Designing an antibody Fv against a bacterial VOC family protein

The site on this bacterial VOC family protein posed a problem of mixed chemistry. Acidic side chains lay among aromatic and aliphatic ones, so a binder had to cover oily surface without stranding charged groups away from water. The binding effects and structures described here come from computation rather than experiment.

Target sequence: MVTIGINAGPIFKFNEAISLMIPCKDQTEIDYYWEALTSDGGQESVCGWLKDKYGLSWQVCPENWAELNKRPGAFKKMMGMKKIIIADF

Starting Fv: VH: QVQLKESGPGLVAPSQSLSITCTVSGFELTSNLLHWVRQPPGKGLEWLGIILKGGATNYDSALMSRLSISKDNSKSQVFLKMNSLQSTDTAMYYCASRSNSGNEISVYWGQGTLVTVSA VL: DVLMTQTPLSLPVSLGDQASISCRSSQIYGLIIIMSDLEWYLQKPGQSPKLLIYKASTRQSGVPDRFSGSGSGTDFTLKISGVEAEDLGVYYCFQHSIISNTFGGGTQLEIK

Backbone model:
């Protein structure tokens, strides 16, 4: 994952057009970032998306998504998830 | 009154596993997160890992293959397991948690439990 | 991983002196730095660490106002105005975020 910091001043409001992606090795990492970012004022969304307490959008996803997406029905299963569950693919 | 107390094996042989229990009173594990920290004798503090309110965990990257943190909310206990012990794992082991009361933060530490890894 | 470098390792003082302890991060985290927090702990001999400062500059309740924290980004300082005997021990900085949690190496505050 490439993380880009914004040091030049405030953004008026965050929206889903800009998000940060966290590629996770396994379900333990997905569970950790999902809880860490949605707790205390964050909001879950679908397909591994969430907003943190500052309104910044994140995507918490498997680092091997390209491989998982080759499985039958993978995209449709993902569209039915909030937090990604690797074992459900 | 918040209290944390670590209970561990004391002396452990190399290559064996370590299990330490942190027993908490004065608050609920469903409302607080908990860190594990160690301190080798005569050395500094070393962060090991964290368990969040909902049970998700994260670990120091160098140690993560050997560490496991879990909890039992109903018993007010948090567990640290470390595999494949070496002499360099000899340390005082602490659990620590945060409490957010009003507009301030407090961090509570256990007294620590010494684990010695020796043949 | 983030390395937190404390200086000095040992700080001999006379009672009543001002003490200054520095903590520096090895990396700048971009956006993730915004979510980081910097804390200061004191560990007295034979005791568990005790929180002094959180959010770089906020004193924890019950901590005397002779302790002050400052800094941002990668450079942080703990100052003690008028060191008292009860202040002796080892000071640690602690950086924490959703990505990393790291203690500094410690600074021993001791009598000359």
């Amino acid at each position: 994952m490439v993380t880009i910091g914004i040091n030049a001043g405030p953004i008026f409001k965050f929206n889903e057009a800009i998000s940060l992606m966290i590629p996770c090795k396994d379900q333990t990492e997905i569970d950790y970032y999902w809880e860490a970012l949605t707790s205390d004022g964050g909001q879950e969304s679908v397909c591994g998306w969430l907003k943190d307490k500052y309104g910044l959008s994140w995507q918490v996803c498997p680092e091997n998504w390209a491989e998982l997406n080759k499985r039958p029905g993978a995209f449709k299963k993902m569209m039915g998830m909030k937090k990604i569950i690797i074992a459900d693919f | 009154q918040v209290q944390l107390k670590e209970s561990g094996p004391g002396l452990v042989a190399p290559s064996q596993s370590l299990s330490i229990t942190c027993t908490v009173s004065g608050f609920e594990l469903t409302s607080n997160l908990l860190h594990w920290v160690r301190q080798p004798p005569g050395k500094g503090l070393e962060w090991l890992g964290i368990i969040l309110k909902g049970g998700a965990t994260n670990y120091d990257s160098a140690l993560m293959s050997r560490l496991s943190i879990s909890k039992d909310n109903s018993k007010s206990q948090v567990f640290l397991k470390m595999n494949s012990l070496q002499s360099t794992d000899t340390a005082m082991y602490y659990c620590a948690s945060r409490s957010n009361s009003g507009n301030e933060i407090s961090v509570y530490w256990g007294q620590g439990t010494l684990v010695t890894v020796s043949a | 991983d983030v390395l937190m470098t404390q200086t000095p390792l040992s700080l001999p003082v006379s009672l009543g002196d001002q003490a200054s302890i520095s903590c520096r991060s090895s990396q700048i985290y971009g956006l993730i730095i915004i979510m980081s927090d910097l804390e200061w702990y004191l560990q007295k001999p034979g005791q568990s660490p005790k929180l002094l400062i959180y959010k770089a500059s906020t004193r924890q309740s019950g901590v005397p106002d002779r302790f002050s924290g400052s800094g941002s980004g990668t450079d942080f300082t703990l100052k003690i105005s008028g060191v008292e005997a009860e202040d002796l021990g080892v000071y640690y900085c602690f950086q924490h975020s959703i990505i990393s949690n790291t203690f500094g190496g410690g600074t021993q505050l001791e009598i000359k």

Numbering runs sequentially along each chain, without an antibody numbering scheme. Initially, heavy-chain CDR-H2 lay against the helix bearing target Tyr32, Glu35 and Ala36, and heavy-chain Lys53 formed a salt bridge with target Asp40. Light-chain CDR-L3 met the same helix, while CDR-L1 reached target strand residues Leu20, Leu56 and Trp58. Each candidate was made from, and compared with, the best design so far, called the parent.

Candidate 1. With heavy-chain L52R/G54D and light-chain I98F, predicted binding was much weaker. No reliable pose emerged. Heavy-chain Leu52 had packed against target Tyr32, Glu35 and Ala36, and light-chain Ile98 against Ala36 and Leu37. Charge or bulk may have disturbed these fits, and heavy-chain Asp54 may have repelled target Glu35.

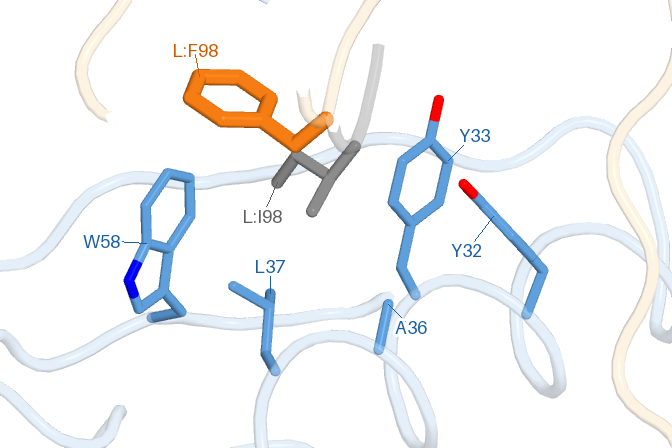
Light-chain I98F overlaid on the parent's pose near target Tyr32, Ala36 and Leu37, with old side chains gray, new ones orange and target residues blue. The close-ups each come from a single predicted structure, whose polar contacts are dashed; some don't hold up in repeat predictions, and the text doesn't count them.

Candidate 2. Heavy-chain G54K with light-chain M35K/I99F increased predicted affinity. In CDR-L3, Ile99 had only grazed target Tyr33, whereas Phe99 packed against Ile22, Tyr33 and Trp58, plausibly filling a hydrophobic patch. Heavy-chain Lys54 kept the backbone hydrogen bond to target Glu35 and added packing. The pose shifted, and light-chain Ile34 met target Trp58 as position 35 lost it. This became the parent.

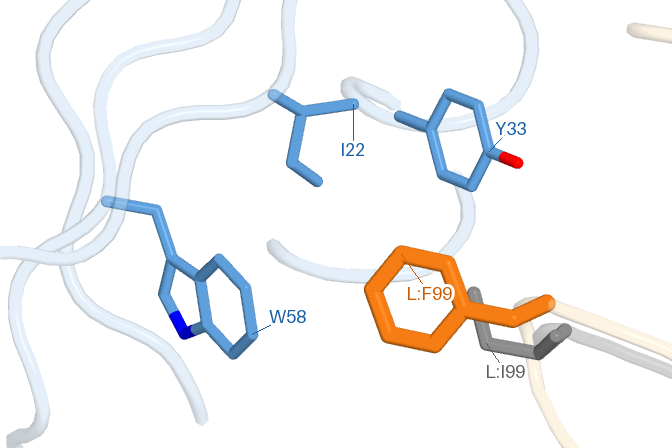
Light-chain I99F beside target Ile22, Tyr33 and Trp58.

Candidate 3. Heavy-chain G55M/T57D and light-chain G30L made the modelled interaction far weaker. The original residues had made little or no target contact, and no dependable pose was found to explain the loss. Replacing two glycines may have restricted the shapes their loops could adopt.

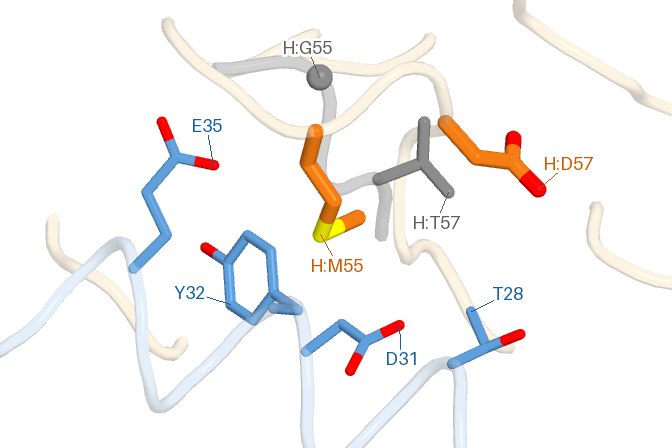
Heavy-chain G55M/T57D near target Thr28, Asp31, Tyr32 and Glu35.

Candidate 4. Carrying heavy-chain A56G/N58K and light-chain L31E, this Fv was predicted to bind more tightly. Heavy-chain Lys58 still packed on target Tyr32 and added a hydrogen bond to Tyr33, perhaps through its longer reach. Heavy-chain Gly56 gave up alanine's packing but retained the backbone bond to target Glu35, while light-chain position 31 lost target Leu20. All three substitutions were carried forward.

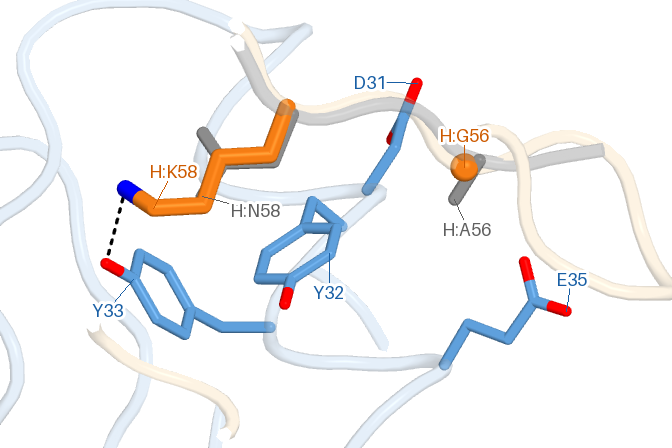
Heavy-chain A56G/N58K with target Asp31, Tyr32, Tyr33 and Glu35.

Candidate 5. Heavy-chain G56K/K58D plus light-chain I33F sharply decreased predicted affinity. The pose was uncertain. Aspartate lacks the reach and donor group that heavy-chain Lys58 had offered target Tyr33, and a ring may have fitted poorly where light-chain Ile33 had rested on target Leu56 and Trp58.

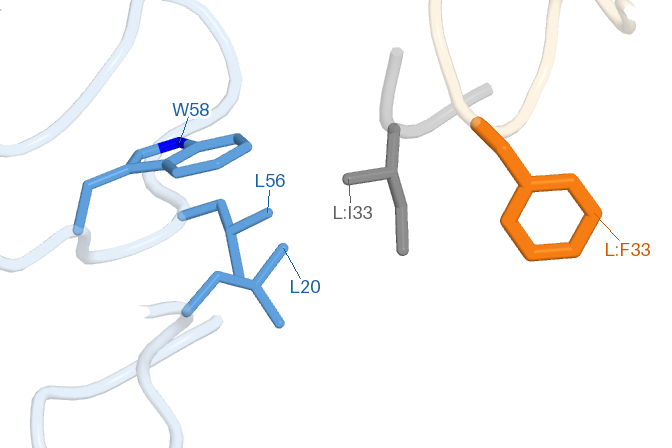
Light-chain I33F overlaid on the parent's pose near target Leu20, Leu56 and Trp58.

Candidate 6. After heavy-chain L52M/G55R and light-chain F99I, predicted binding was weaker. Heavy-chain Met52 kept leucine's partners, but Arg55 lost the backbone bond that Gly55 by now made to target Glu35, despite its complementary charge. Light-chain Ile99 lost target Ile22 and Trp58 and only brushed Tyr33. Either loss could have mattered.

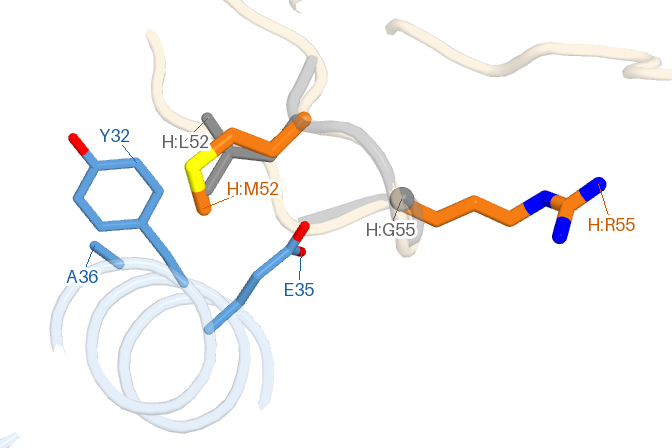
Heavy-chain L52M/G55R near target Tyr32, Glu35 and Ala36, with the parent overlaid on the new pose.

Candidate 7. The modelled interaction became much weaker with heavy-chain L52E/G55P/N100T. No pose was trustworthy. Heavy-chain Glu52 would have brought negative charge beside target Glu35, and proline at 55 has no backbone NH to donate. Asn100, in CDR-H3, had lacked any persistent contact.

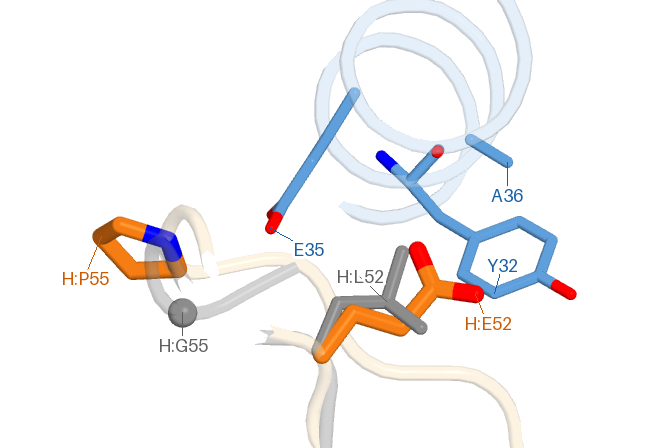
Heavy-chain L52E/G55P overlaid on the parent's pose near target Tyr32, Glu35 and Ala36.

Candidate 8. Heavy-chain L52W/G56N with light-chain I33D was predicted to bind far more weakly. Heavy-chain Trp52 added a hydrogen bond to target Tyr32, and Asn56 added bonds to Asp31 and Glu35. However, the pose shifted and light-chain Asp33 left target Leu56 and Trp58. The new polar contacts may not have repaid the lost hydrophobic packing.

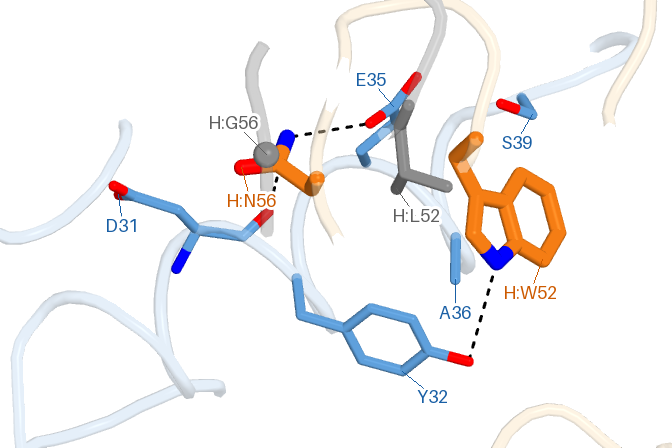
Heavy-chain L52W/G56N among target Asp31, Tyr32, Glu35, Ala36 and Ser39.

Candidate 9. Heavy-chain L52F/T57Y/K58M brought a large decrease in predicted affinity. Phe52 kept leucine's contacts, and Tyr57 gained a hydrogen bond to target Thr28. Met58 packed on target Tyr32 and Tyr33 but lost lysine's hydrogen bond. That loss may have contributed, though the contacts hardly explained so large a drop.

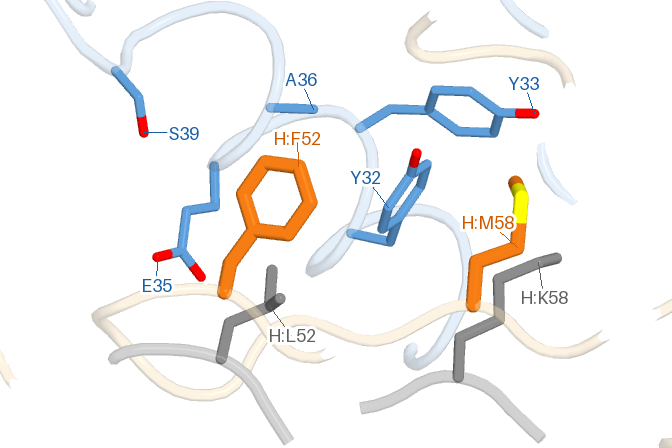
Heavy-chain L52F/K58M beside target Tyr32, Tyr33, Glu35 and Ala36.

Candidate 10. With heavy-chain T57L and light-chain G30S/H96T, the modelled interaction got stronger. Heavy-chain Leu57, like threonine, only skimmed target Thr28 and Tyr32, and neither light-chain position held a contact before or after. Elsewhere, light-chain Lys35 gained packing and a salt bridge with target Asp52, suggesting an indirect adjustment of CDR-L1. This candidate became the parent.

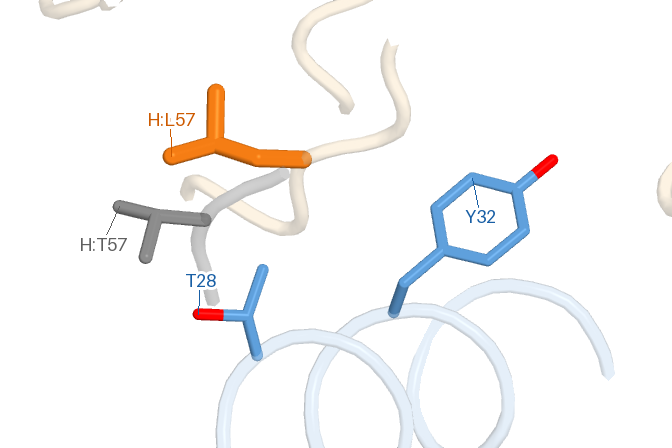
Heavy-chain T57L near target Thr28 and Tyr32.

Candidate 11. Predicted binding was far weaker for heavy-chain L52N/G55Y with light-chain I32Y. Heavy-chain Asn52 lost target Tyr32 and Ala36, and light-chain position 32 moved from target Tyr54 to Gly9. In the shifted pose, heavy-chain positions 53 to 55 lost their backbone bonds to target Glu35, and the Asp40 salt bridge broke. New contacts, including heavy-chain Leu57 with target Thr28, apparently could not compensate.

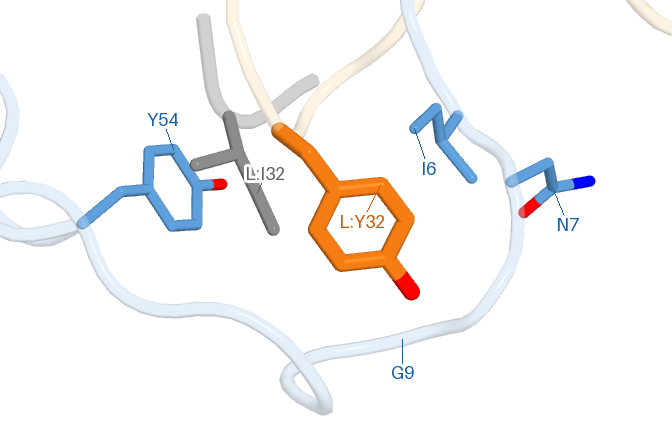
Light-chain I32Y near target Gly9 and Tyr54, with the parent overlaid on the new pose.

Candidate 12. Heavy-chain K54F and light-chain I98F/F99D lowered predicted affinity greatly. Heavy-chain Phe54 preserved lysine's contacts, and light-chain Phe98 traded target Ala36 for Tyr33 and Trp58. Light-chain Asp99 hydrogen-bonded to target Tyr33 but abandoned the ring's packing, and the Asp52 salt bridge vanished. A carboxylate probably suited that hydrophobic patch poorly.

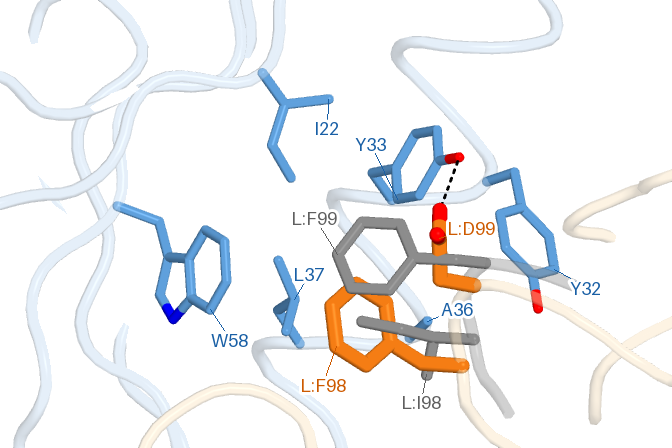
Light-chain I98F/F99D with target Ile22, Tyr33, Ala36, Leu37 and Trp58.

Candidate 13. The Fv with heavy-chain L52F/L57E and light-chain S97R was predicted to bind much more weakly. Its pose was too uncertain to assign a cause. Heavy-chain Leu57 and light-chain Ser97 had both lain at the edge of target Tyr32, where added charges may have been hard to accommodate.

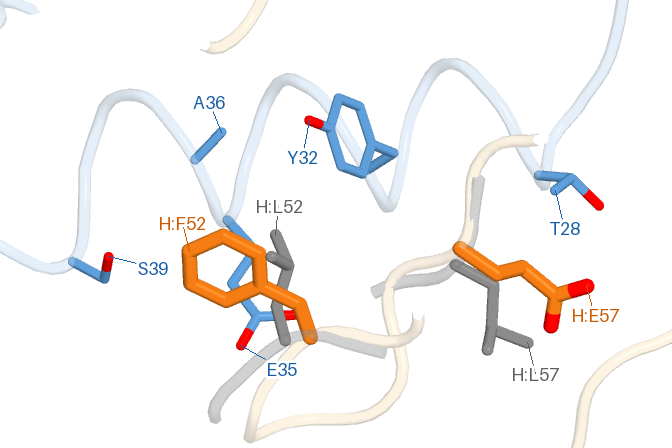
Heavy-chain L52F/L57E near target Thr28, Tyr32, Glu35 and Ala36.

Candidate 14. Heavy-chain G56L/L57S with light-chain I33L left the modelled interaction far weaker. Heavy-chain Leu56 packed on target Asp31 and Tyr32, but positions 55 and 56 lost their backbone bonds to Glu35. Hydrogen bonds from heavy-chain Lys58 and light-chain Ile98 also disappeared, so the added bulk may have displaced the loops. Heavy-chain position 57 and light-chain position 33 made only faint contacts before and after.

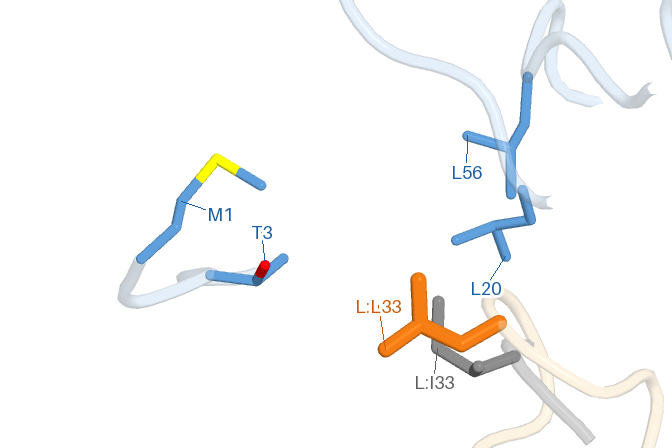
Light-chain I33L near target Leu20 and Leu56.

Candidate 15. Predicted affinity fell steeply with heavy-chain L52Y and light-chain I32N/F99Y. Heavy-chain Tyr52 retained leucine's partners, but light-chain Asn32 scarcely reached target Tyr54. Light-chain Tyr99 kept target Tyr33 while losing Ile22 and Trp58, and its neighbor Ile98 gained Tyr33. The hydroxyl may have kept the ring from settling into the hydrophobic patch.

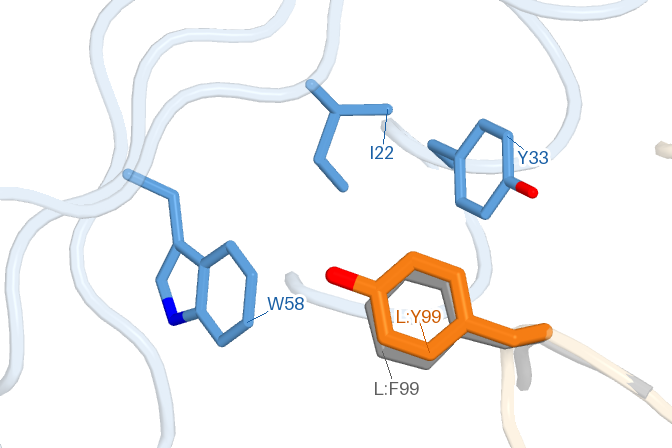
Light-chain F99Y beside target Ile22, Tyr33 and Trp58.

Candidate 16. For heavy-chain K54Y/G56Y with light-chain I32F, predicted binding was much weaker. No credible pose was obtained. Two large rings may have crowded the CDR-H2 segment whose backbone had held target Glu35, although the substitution facing target Tyr54 could also have been responsible.

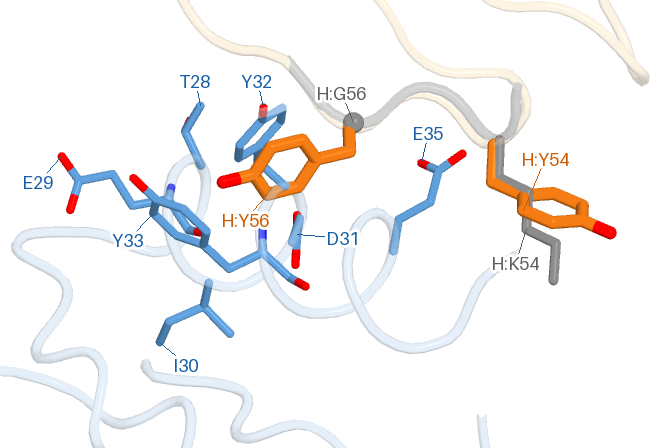
Heavy-chain K54Y/G56Y overlaid on the parent's pose along target Thr28 to Glu35.

Candidate 10 was the best design overall, with a confidently modelled interface and far stronger predicted binding than the starting Fv. It carried heavy-chain G54K/A56G/T57L/N58K and light-chain G30S/L31E/M35K/H96T/I99F.

Final Fv: VH: QVQLKESGPGLVAPSQSLSITCTVSGFELTSNLLHWVRQPPGKGLEWLGIILKKGGLKYDSALMSRLSISKDNSKSQVFLKMNSLQSTDTAMYYCASRSNSGNEISVYWGQGTLVTVSA VL: DVLMTQTPLSLPVSLGDQASISCRSSQIYSEIIIKSDLEWYLQKPGQSPKLLIYKASTRQSGVPDRFSGSGSGTDFTLKISGVEAEDLGVYYCFQTSIFSNTFGGGTQLEIK

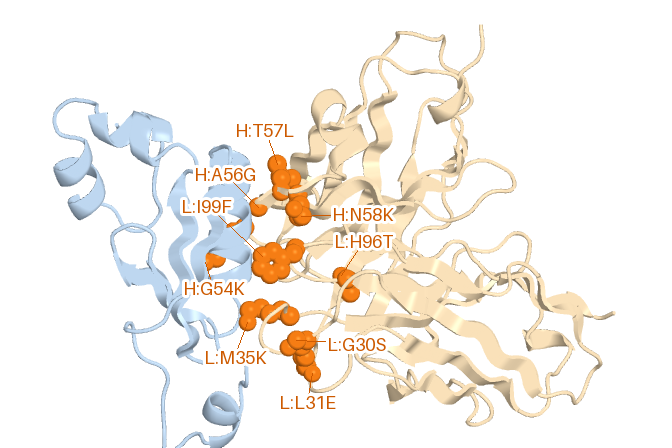
The final complex, with the target pale blue, the binder pale orange and side chains that differ from the start as orange spheres.

Because substitutions always came in threes, each residue's contribution remains an inference. The predictions favored a CDR-H2 whose backbone, from heavy-chain positions 53 to 56, hydrogen-bonded to target Glu35, with glycines at 55 and 56. They also favored leucine at heavy-chain 52 against target Tyr32 and Ala36, isoleucine at light-chain 98 against Ala36 and Leu37, and isoleucine at light-chain 32 against Tyr54. Phenylalanine at light-chain 99 covered target Ile22, Tyr33 and Trp58, which isoleucine, aspartate and tyrosine did not.

Lysines supplied the favored polar side-chain contacts: heavy-chain 53 with target Asp40, heavy-chain 58 with Tyr33, and light-chain 35 with Asp52. The predictions disfavored designs that replaced heavy-chain Leu52, enlarged the two CDR-H2 glycines, or put acidic groups in CDR-H2 or against the hydrophobic strands, even when new hydrogen bonds appeared.